The target is a DUF7674 domain-containing protein from Sphingobacterium.

Target sequence: MKIIHKSDLLPLISAEIPEVSEEVNRLSSRENIAGAIQIVVTFMKDMLQHHNLPRVRWSMMFMGWLYGRSDAAVKEIIENLFVRSFNGMKRICNPQEWQSVETKIPYSLRSVYIRQLSSL

Starting minibinder: MSSERQREIEEAAEQLLEIYEASGGPFPNPEVSRAFSELYKALIAEGDPSTANQIFERFLEKLEEKGYYELQ

Co-folded model of the target and the binder:
Amino acid sequence: MKIIHKSDLLPLISAEIPEVSEEVNRLSSRENIAGAIQIVVTFMKDMLQHHNLPRVRWSMMFMGWLYGRSDAAVKEIIENLFVRSFNGMKRICNPQEWQSVETKIPYSLRSVYIRQLSSL
Amino acid sequence: MSSERQREIEEAAEQLLEIYEASGGPFPNPEVSRAFSELYKALIAEGDPSTANQIFERFLEKLEEKGYYELQ
Repeated sequence: MKIIHKSDLLPLISAEIPEVSEEVNRLSSRENIAGAIQIVVTFMKDMLQHHNLPRVRWSMMFMGWLYGRSDAAVKEIIENLFVRSFNGMKRICNPQEWQSVETKIPYSLRSVYIRQLSSL
Repeated sequence: MSSERQREIEEAAEQLLEIYEASGGPFPNPEVSRAFSELYKALIAEGDPSTANQIFERFLEKLEEKGYYELQ
């Protein structure tokens, strides 16, 4: 599939991040992508708290891939929930950890993050 | 770092690459995700999360060497 729509998102997240698949599958609507993205954010913060930087980076690569192939509605939700959470992730990290994670954020997501920091 | 530790890192990263290749390539790739999660849990139980990080770094390097992934 070249373009990812709302109905595609939950199965992709469940497949790529098996640690959260049961939680994602318990969402009452397959189109509750806001709920699914919040579950991913919580997962990544949990991984950061356990210093599992590689898992965070792999999940970040997946989210960049997902963002690049998503329609506008899904992109907007990723921007407003996932990318907006980066400040929270940064606060969990020591400076060296954040540098490691930040330098590997896919460019498309990093561009959104920088725009959000500037508040226009 | 000892030669034995370096060889262990290389071997584990090669195993992750083999799983990646058997799974058919880029995202979604849940077999790699599961394999790494299991490896990480085992290394944490041994008190060695640093080795897990090194294995994953080496795995990403192998992906780049093969042309499967480019960091941006």

None of these binders has been made or assayed, and all structures and binding effects are computed predictions.

Q: What does F56V, in the binder's third helix, do?

A: Predicted binding is much stronger, and this variant becomes the working design. Phe56 lies against target Pro54 and Trp58, whereas valine touches only Pro54. Binder Phe36 shifts from that proline to the tryptophan, and binder Ser33 and Ser37 gain packing against target Glu16 and Pro18, though some loop contacts go. Removing a bulky, rigid ring may let the helices settle better.

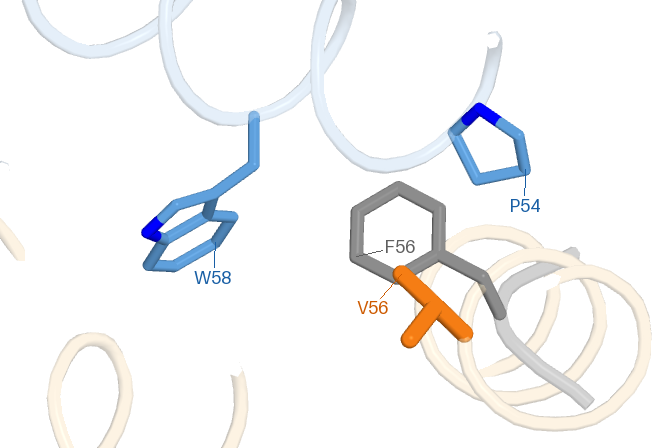
F56V beside target Pro54 and Trp58, with the old side chain gray, the new one orange and target residues blue. In every panel, a dashed line is a polar contact in that particular model; the description keeps to bonds found in a majority of the models.

Q: How does F27Q, in the loop before helix 2, fare?

A: It underperforms in silico. Glutamine keeps the phenylalanine's contacts with target Met61, Phe62 and Trp65 but loses Trp58, which binder Asn29 now touches. In this setting, a polar amide probably covers the hydrophobic patch less well than a ring.

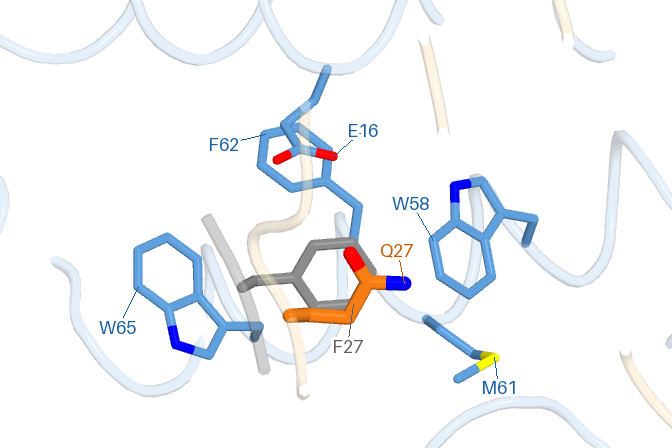
F27Q with target Glu16, Trp58, Met61, Phe62 and Trp65.

Q: What about P49M, in helix 3?

A: The mutation is predicted to be harmful. Pro49 has no steady contact with the target, while methionine reaches target Asn52. The added contact does not explain the result; proline's rigidity may help shape the binder.

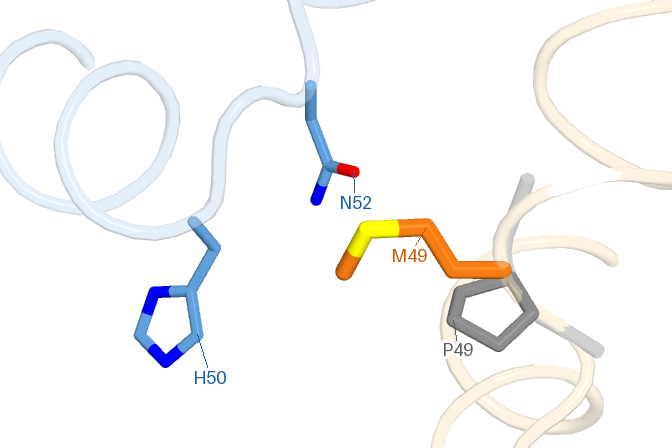
P49M near target His50 and Asn52.

Q: What follows from F59H, further along that helix?

A: It is predicted to diminish binding sharply. Phe59 rests against target Trp58, and with histidine the complex cannot be modelled reliably. A smaller, more polar ring is probably a poor partner for the tryptophan.

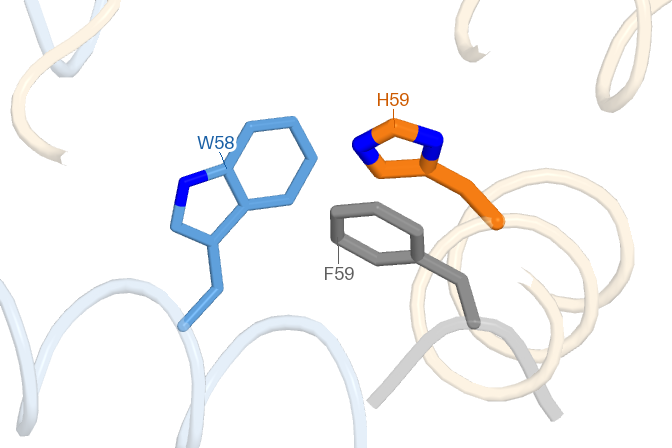
F59H beside target Trp58.

Q: How does P30R/V32F/Y69M, spanning helix 2 and the tail, compare?

A: This is a far poorer predicted binder. Pro30 sits against target Ala15, which arginine only grazes, while positions 32 and 69 keep their respective partners, target Trp58 and Met61. Binder Ser33 loses its hydrogen bonds to Trp58 and the Glu16 backbone of the target. That may be the cost, but no single mutation can be blamed.

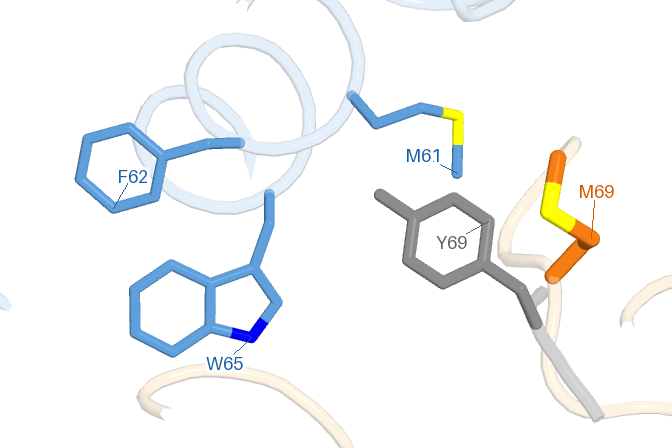
Y69M with target Met61, Phe62 and Trp65.

Q: What is the effect of N53W/L60Y/L71E, in helix 3 and the tail?

A: Predicted binding is far weaker, and no dependable placement emerges. In the working design, Asn53 hydrogen-bonds to target Asn52 and the His51 backbone, Leu60 touches target Pro54 and Trp58, and Leu71 has no lasting partner. The larger rings may crowd the interface, though the effects cannot be separated.

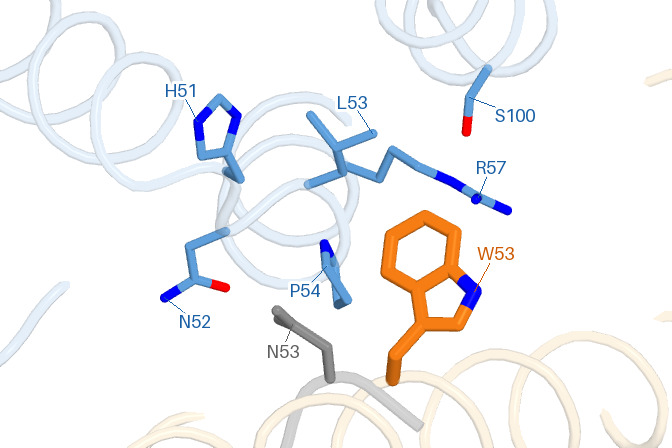
N53W with target His51, Asn52, Leu53, Pro54, Arg57 and Ser100.

Q: What does V56M change?

A: It is predicted to be harmless but no improvement, so valine stays. Methionine also touches target Pro54, although other binder residues lose packing against target Pro18 and Arg55. The site seems to accept either a small or a flexible aliphatic side chain.

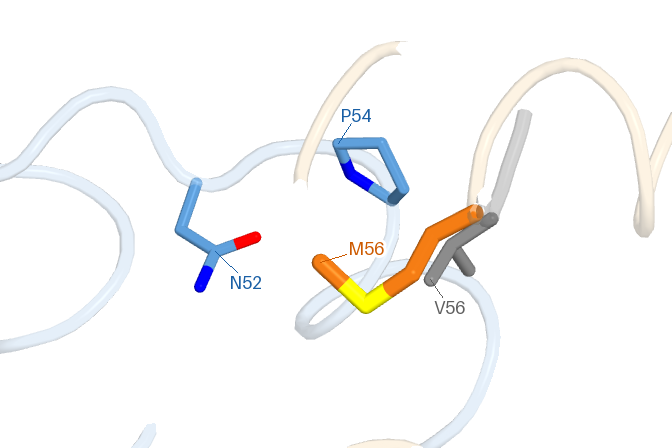
V56M beside target Asn52 and Pro54.

Q: How does N53E fare by itself?

A: It underperforms badly in silico. Asparagine's hydrogen bonds to target His51 and Asn52 disappear, and glutamate merely brushes the stretch from His50 to Pro54. A carboxylate cannot donate a hydrogen bond as an amide can, and its charge may be costly to bury.

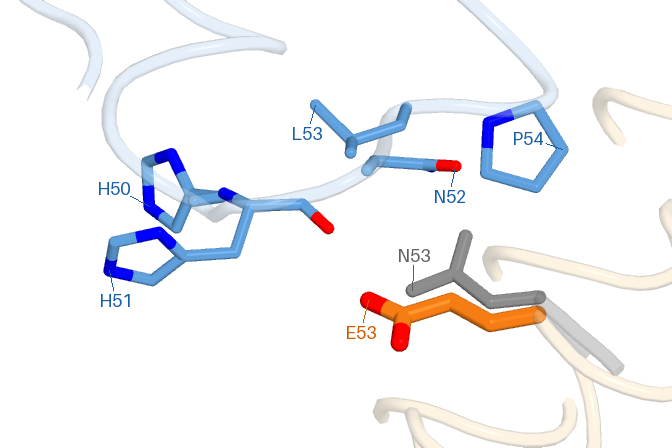
N53E with target residues His50 through Pro54.

Q: What comes of placing aspartates in helices 2 and 3 with S33D/E57D/E64D?

A: The set is predicted to be very harmful, leaving the binding mode uncertain. Ser33 normally hydrogen-bonds to target Glu16 and Trp58, while Glu57 and Glu64 form salt bridges with target Arg57 and Lys104. Asp33 could repel Glu16, and the shortened acids might not reach their partners.

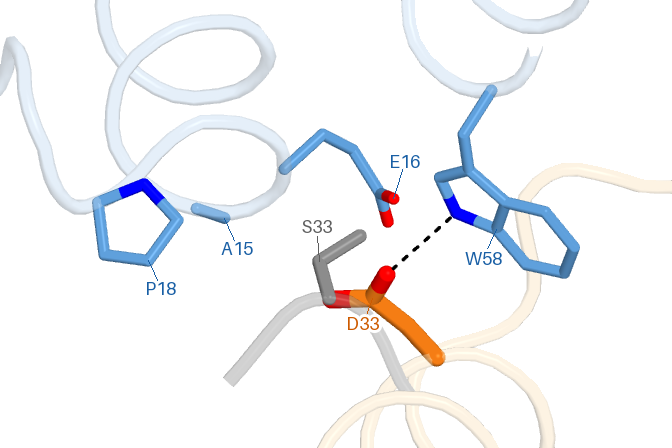
S33D with target Ala15, Glu16, Pro18 and Trp58.

Q: What happens with P26A/F27Q/L71P, in the loop and tail?

A: The variant outperforms the working design in silico and replaces it, carrying all three mutations forward. Position 26 has no steady target contact before or after. Gln27 gives up the ring's contacts with target Phe62 and Trp65, but touches Trp58 and Met61 and hydrogen-bonds to the Trp58 backbone. Pro71, unlike leucine, rests on target Pro106 and Tyr107, and binder Tyr69 gains a hydrogen bond to the backbone of target Lys104. Since F27Q alone is unfavorable, the gain presumably depends on one or both companions.

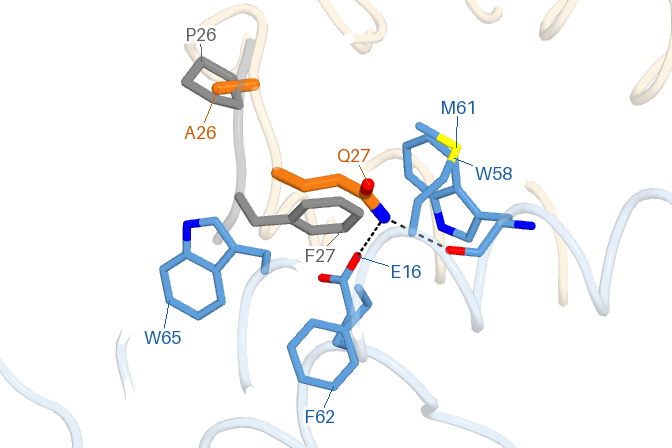
F27Q and P26A with target Glu16, Trp58, Met61, Phe62 and Trp65.

Q: Where does S33L/R34W/P71W lead?

A: Predicted binding drops steeply, and the model finds no convincing arrangement. Leucine lacks the hydroxyl that links Ser33 to target Glu16 and Trp58. Tryptophans replace Arg34, which skims target Pro18, and Pro71, which meets target Pro106 and Tyr107. Lost hydrogen bonds and added bulk are both plausible causes.

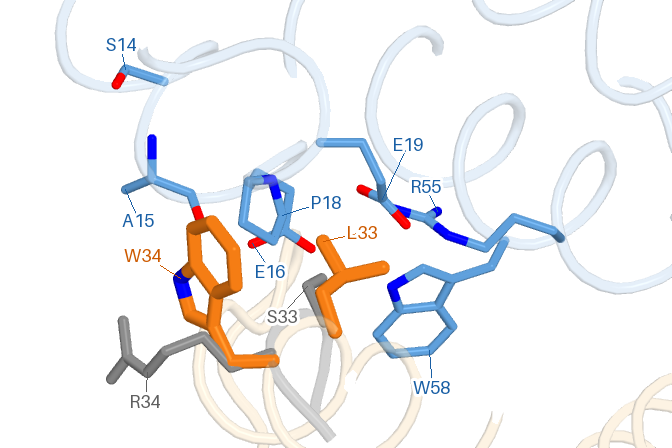
S33L and R34W laid onto the earlier design's pose, with target residues including Glu16, Pro18, Glu19 and Trp58.

Q: What does E64M, in helix 3, do?

A: It is predicted to diminish binding greatly. Glu64 forms a salt bridge with target Lys104, whereas neutral methionine finds no steady partner. Binder Tyr69 also loses its hydrogen bond to that lysine's backbone, suggesting that the charge pair helps position the tail.

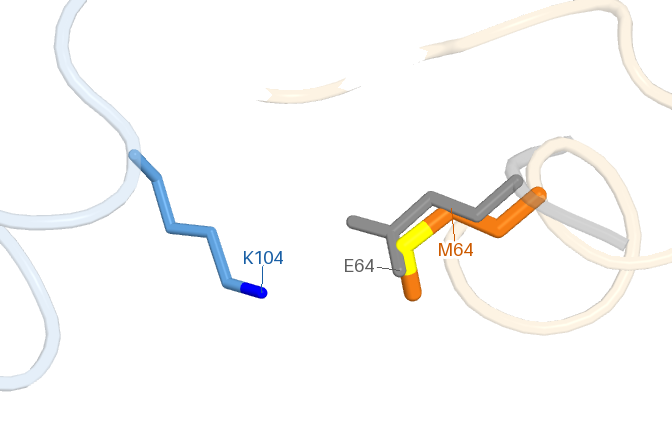
E64M beside target Lys104.

Q: And R34D, in helix 2?

A: The result is a much poorer predicted binder, with no trustworthy pose. Arg34 hardly reaches target Pro18, so direct contacts explain little. Reversing the charge near target Glu16 and Glu19 may turn attraction into repulsion.

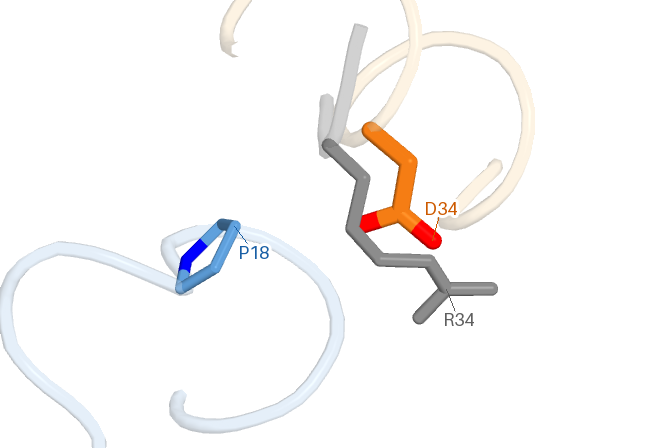
R34D near target Pro18.

Q: How does P28V/V56M/Q72S, across the loop, helix 3 and tail, perform?

A: It underperforms by a wide margin in silico. Val28 keeps proline's contact with target Trp65 but loses Phe62, and binder Gln27 lets go of target Trp58. Ser72 only skims the target near Tyr107, lacking glutamine's packing on Trp65 and backbone hydrogen bond to Ser108. Met56 touches target Trp58 as well as Pro54; because V56M alone is neutral in an earlier background, the other mutations are likelier causes.

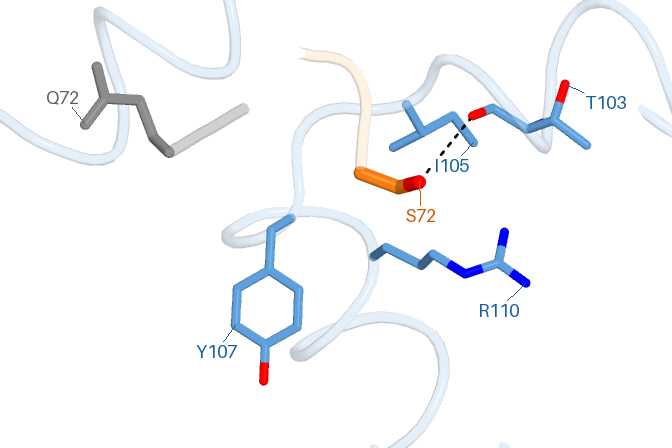
Q72S, with the old binder laid onto the new pose, near target Thr103, Ile105, Tyr107 and Arg110.

Q: What is the outcome of N53H?

A: Predicted binding is essentially unchanged, and asparagine stays. Histidine keeps the hydrogen bond to the backbone of target His51 and still touches Asn52, but loses the bond to Asn52 and the contact with Pro54. Set beside N53E, this suggests that the position suits a neutral hydrogen-bond donor.

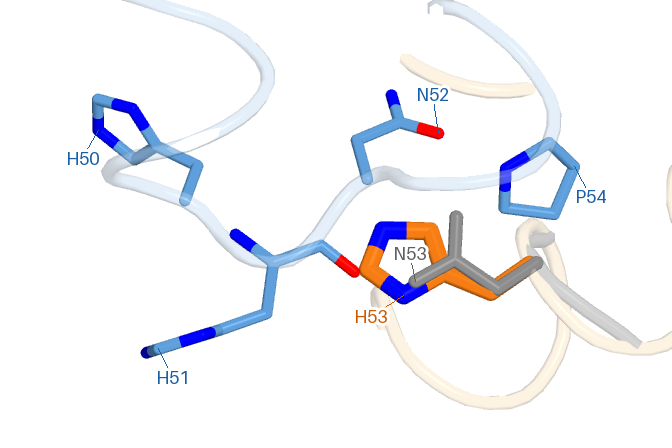
N53H with target His50, His51, Asn52 and Pro54.

Q: What do the rings of Q27Y/N29H/S33F, in the loop and helix 2, bring?

A: They are predicted to be severely harmful together, and the binder's position becomes unclear. The original residues all touch target Trp58, and Asn29 and Ser33 also hydrogen-bond to target Glu16. Larger side chains may not fit here. Every variant that replaces Ser33 fares badly, though each carries other mutations too.

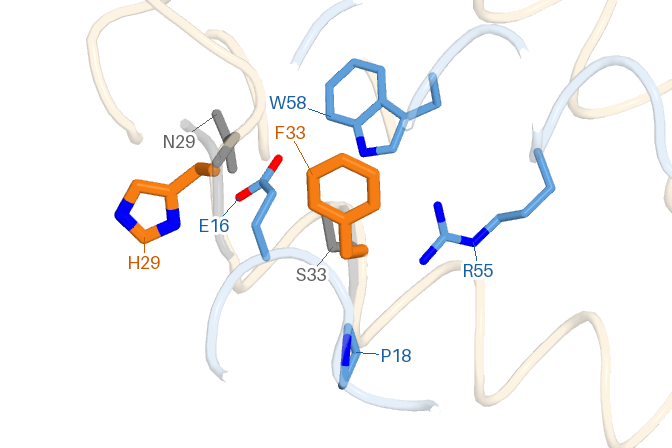
S33F and N29H laid onto the earlier design's pose, with target Glu16, Pro18, Arg55 and Trp58.

Q: What does F36I, in helix 2, do?

A: It is predicted to boost binding greatly and is carried forward. Phe36 touches target Arg55 and Trp58, while isoleucine touches only Trp58. Binder Gln27, Pro30 and Ser37 gain packing against target Trp65, Glu16 and Pro18, respectively, although Gln27 loses its hydrogen bond to the Trp58 backbone. As at position 56, replacing a ring with a compact aliphatic group may allow a closer fit.

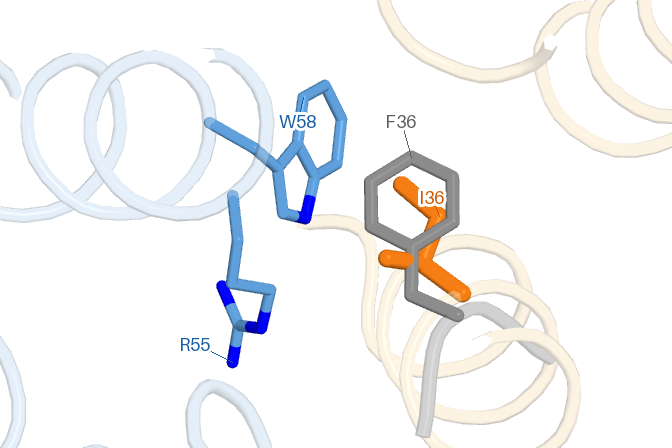
F36I beside target Arg55 and Trp58.

The best design overall carries P26A/F27Q/F36I/F56V/L71P. It is a far better predicted binder than the start, with a confidently modelled interface.

Final sequence: MSSERQREIEEAAEQLLEIYEASGGAQPNPEVSRAISELYKALIAEGDPSTANQIVERFLEKLEEKGYYEPQ

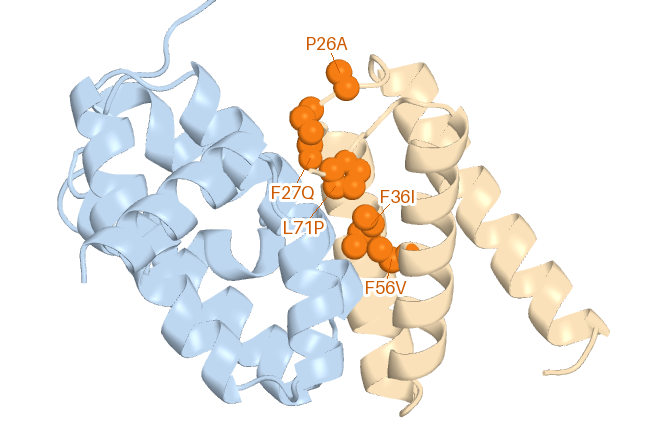
The final complex, with the target pale blue, the binder pale orange and side chains that differ from the start as orange spheres.

The predictions favor a snug hydrophobic surface over target Trp58 and Pro54. Binder Val32, Ile36 and Phe59 meet the tryptophan, and Val56 and Leu60 meet the proline. Aliphatic side chains do better than phenylalanine at 36 and 56, while phenylalanine does better than histidine at 59. The binder's loop covers target Met61 and Trp65, with Gln27 favored only in the company of Ala26 and Pro71.

Around this center, the models favor small, polar Ser33 for target Glu16 and Trp58, a neutral donor such as asparagine or histidine at 53 for the backbone of target His51, and Glu64 for target Lys104. Binder Pro49 and Arg34 are worth keeping despite little direct contact. The predictions argue against an acid at binder position 34 or 53, against removing the charge at 64 and, less certainly, against bulk or negative charge at 33.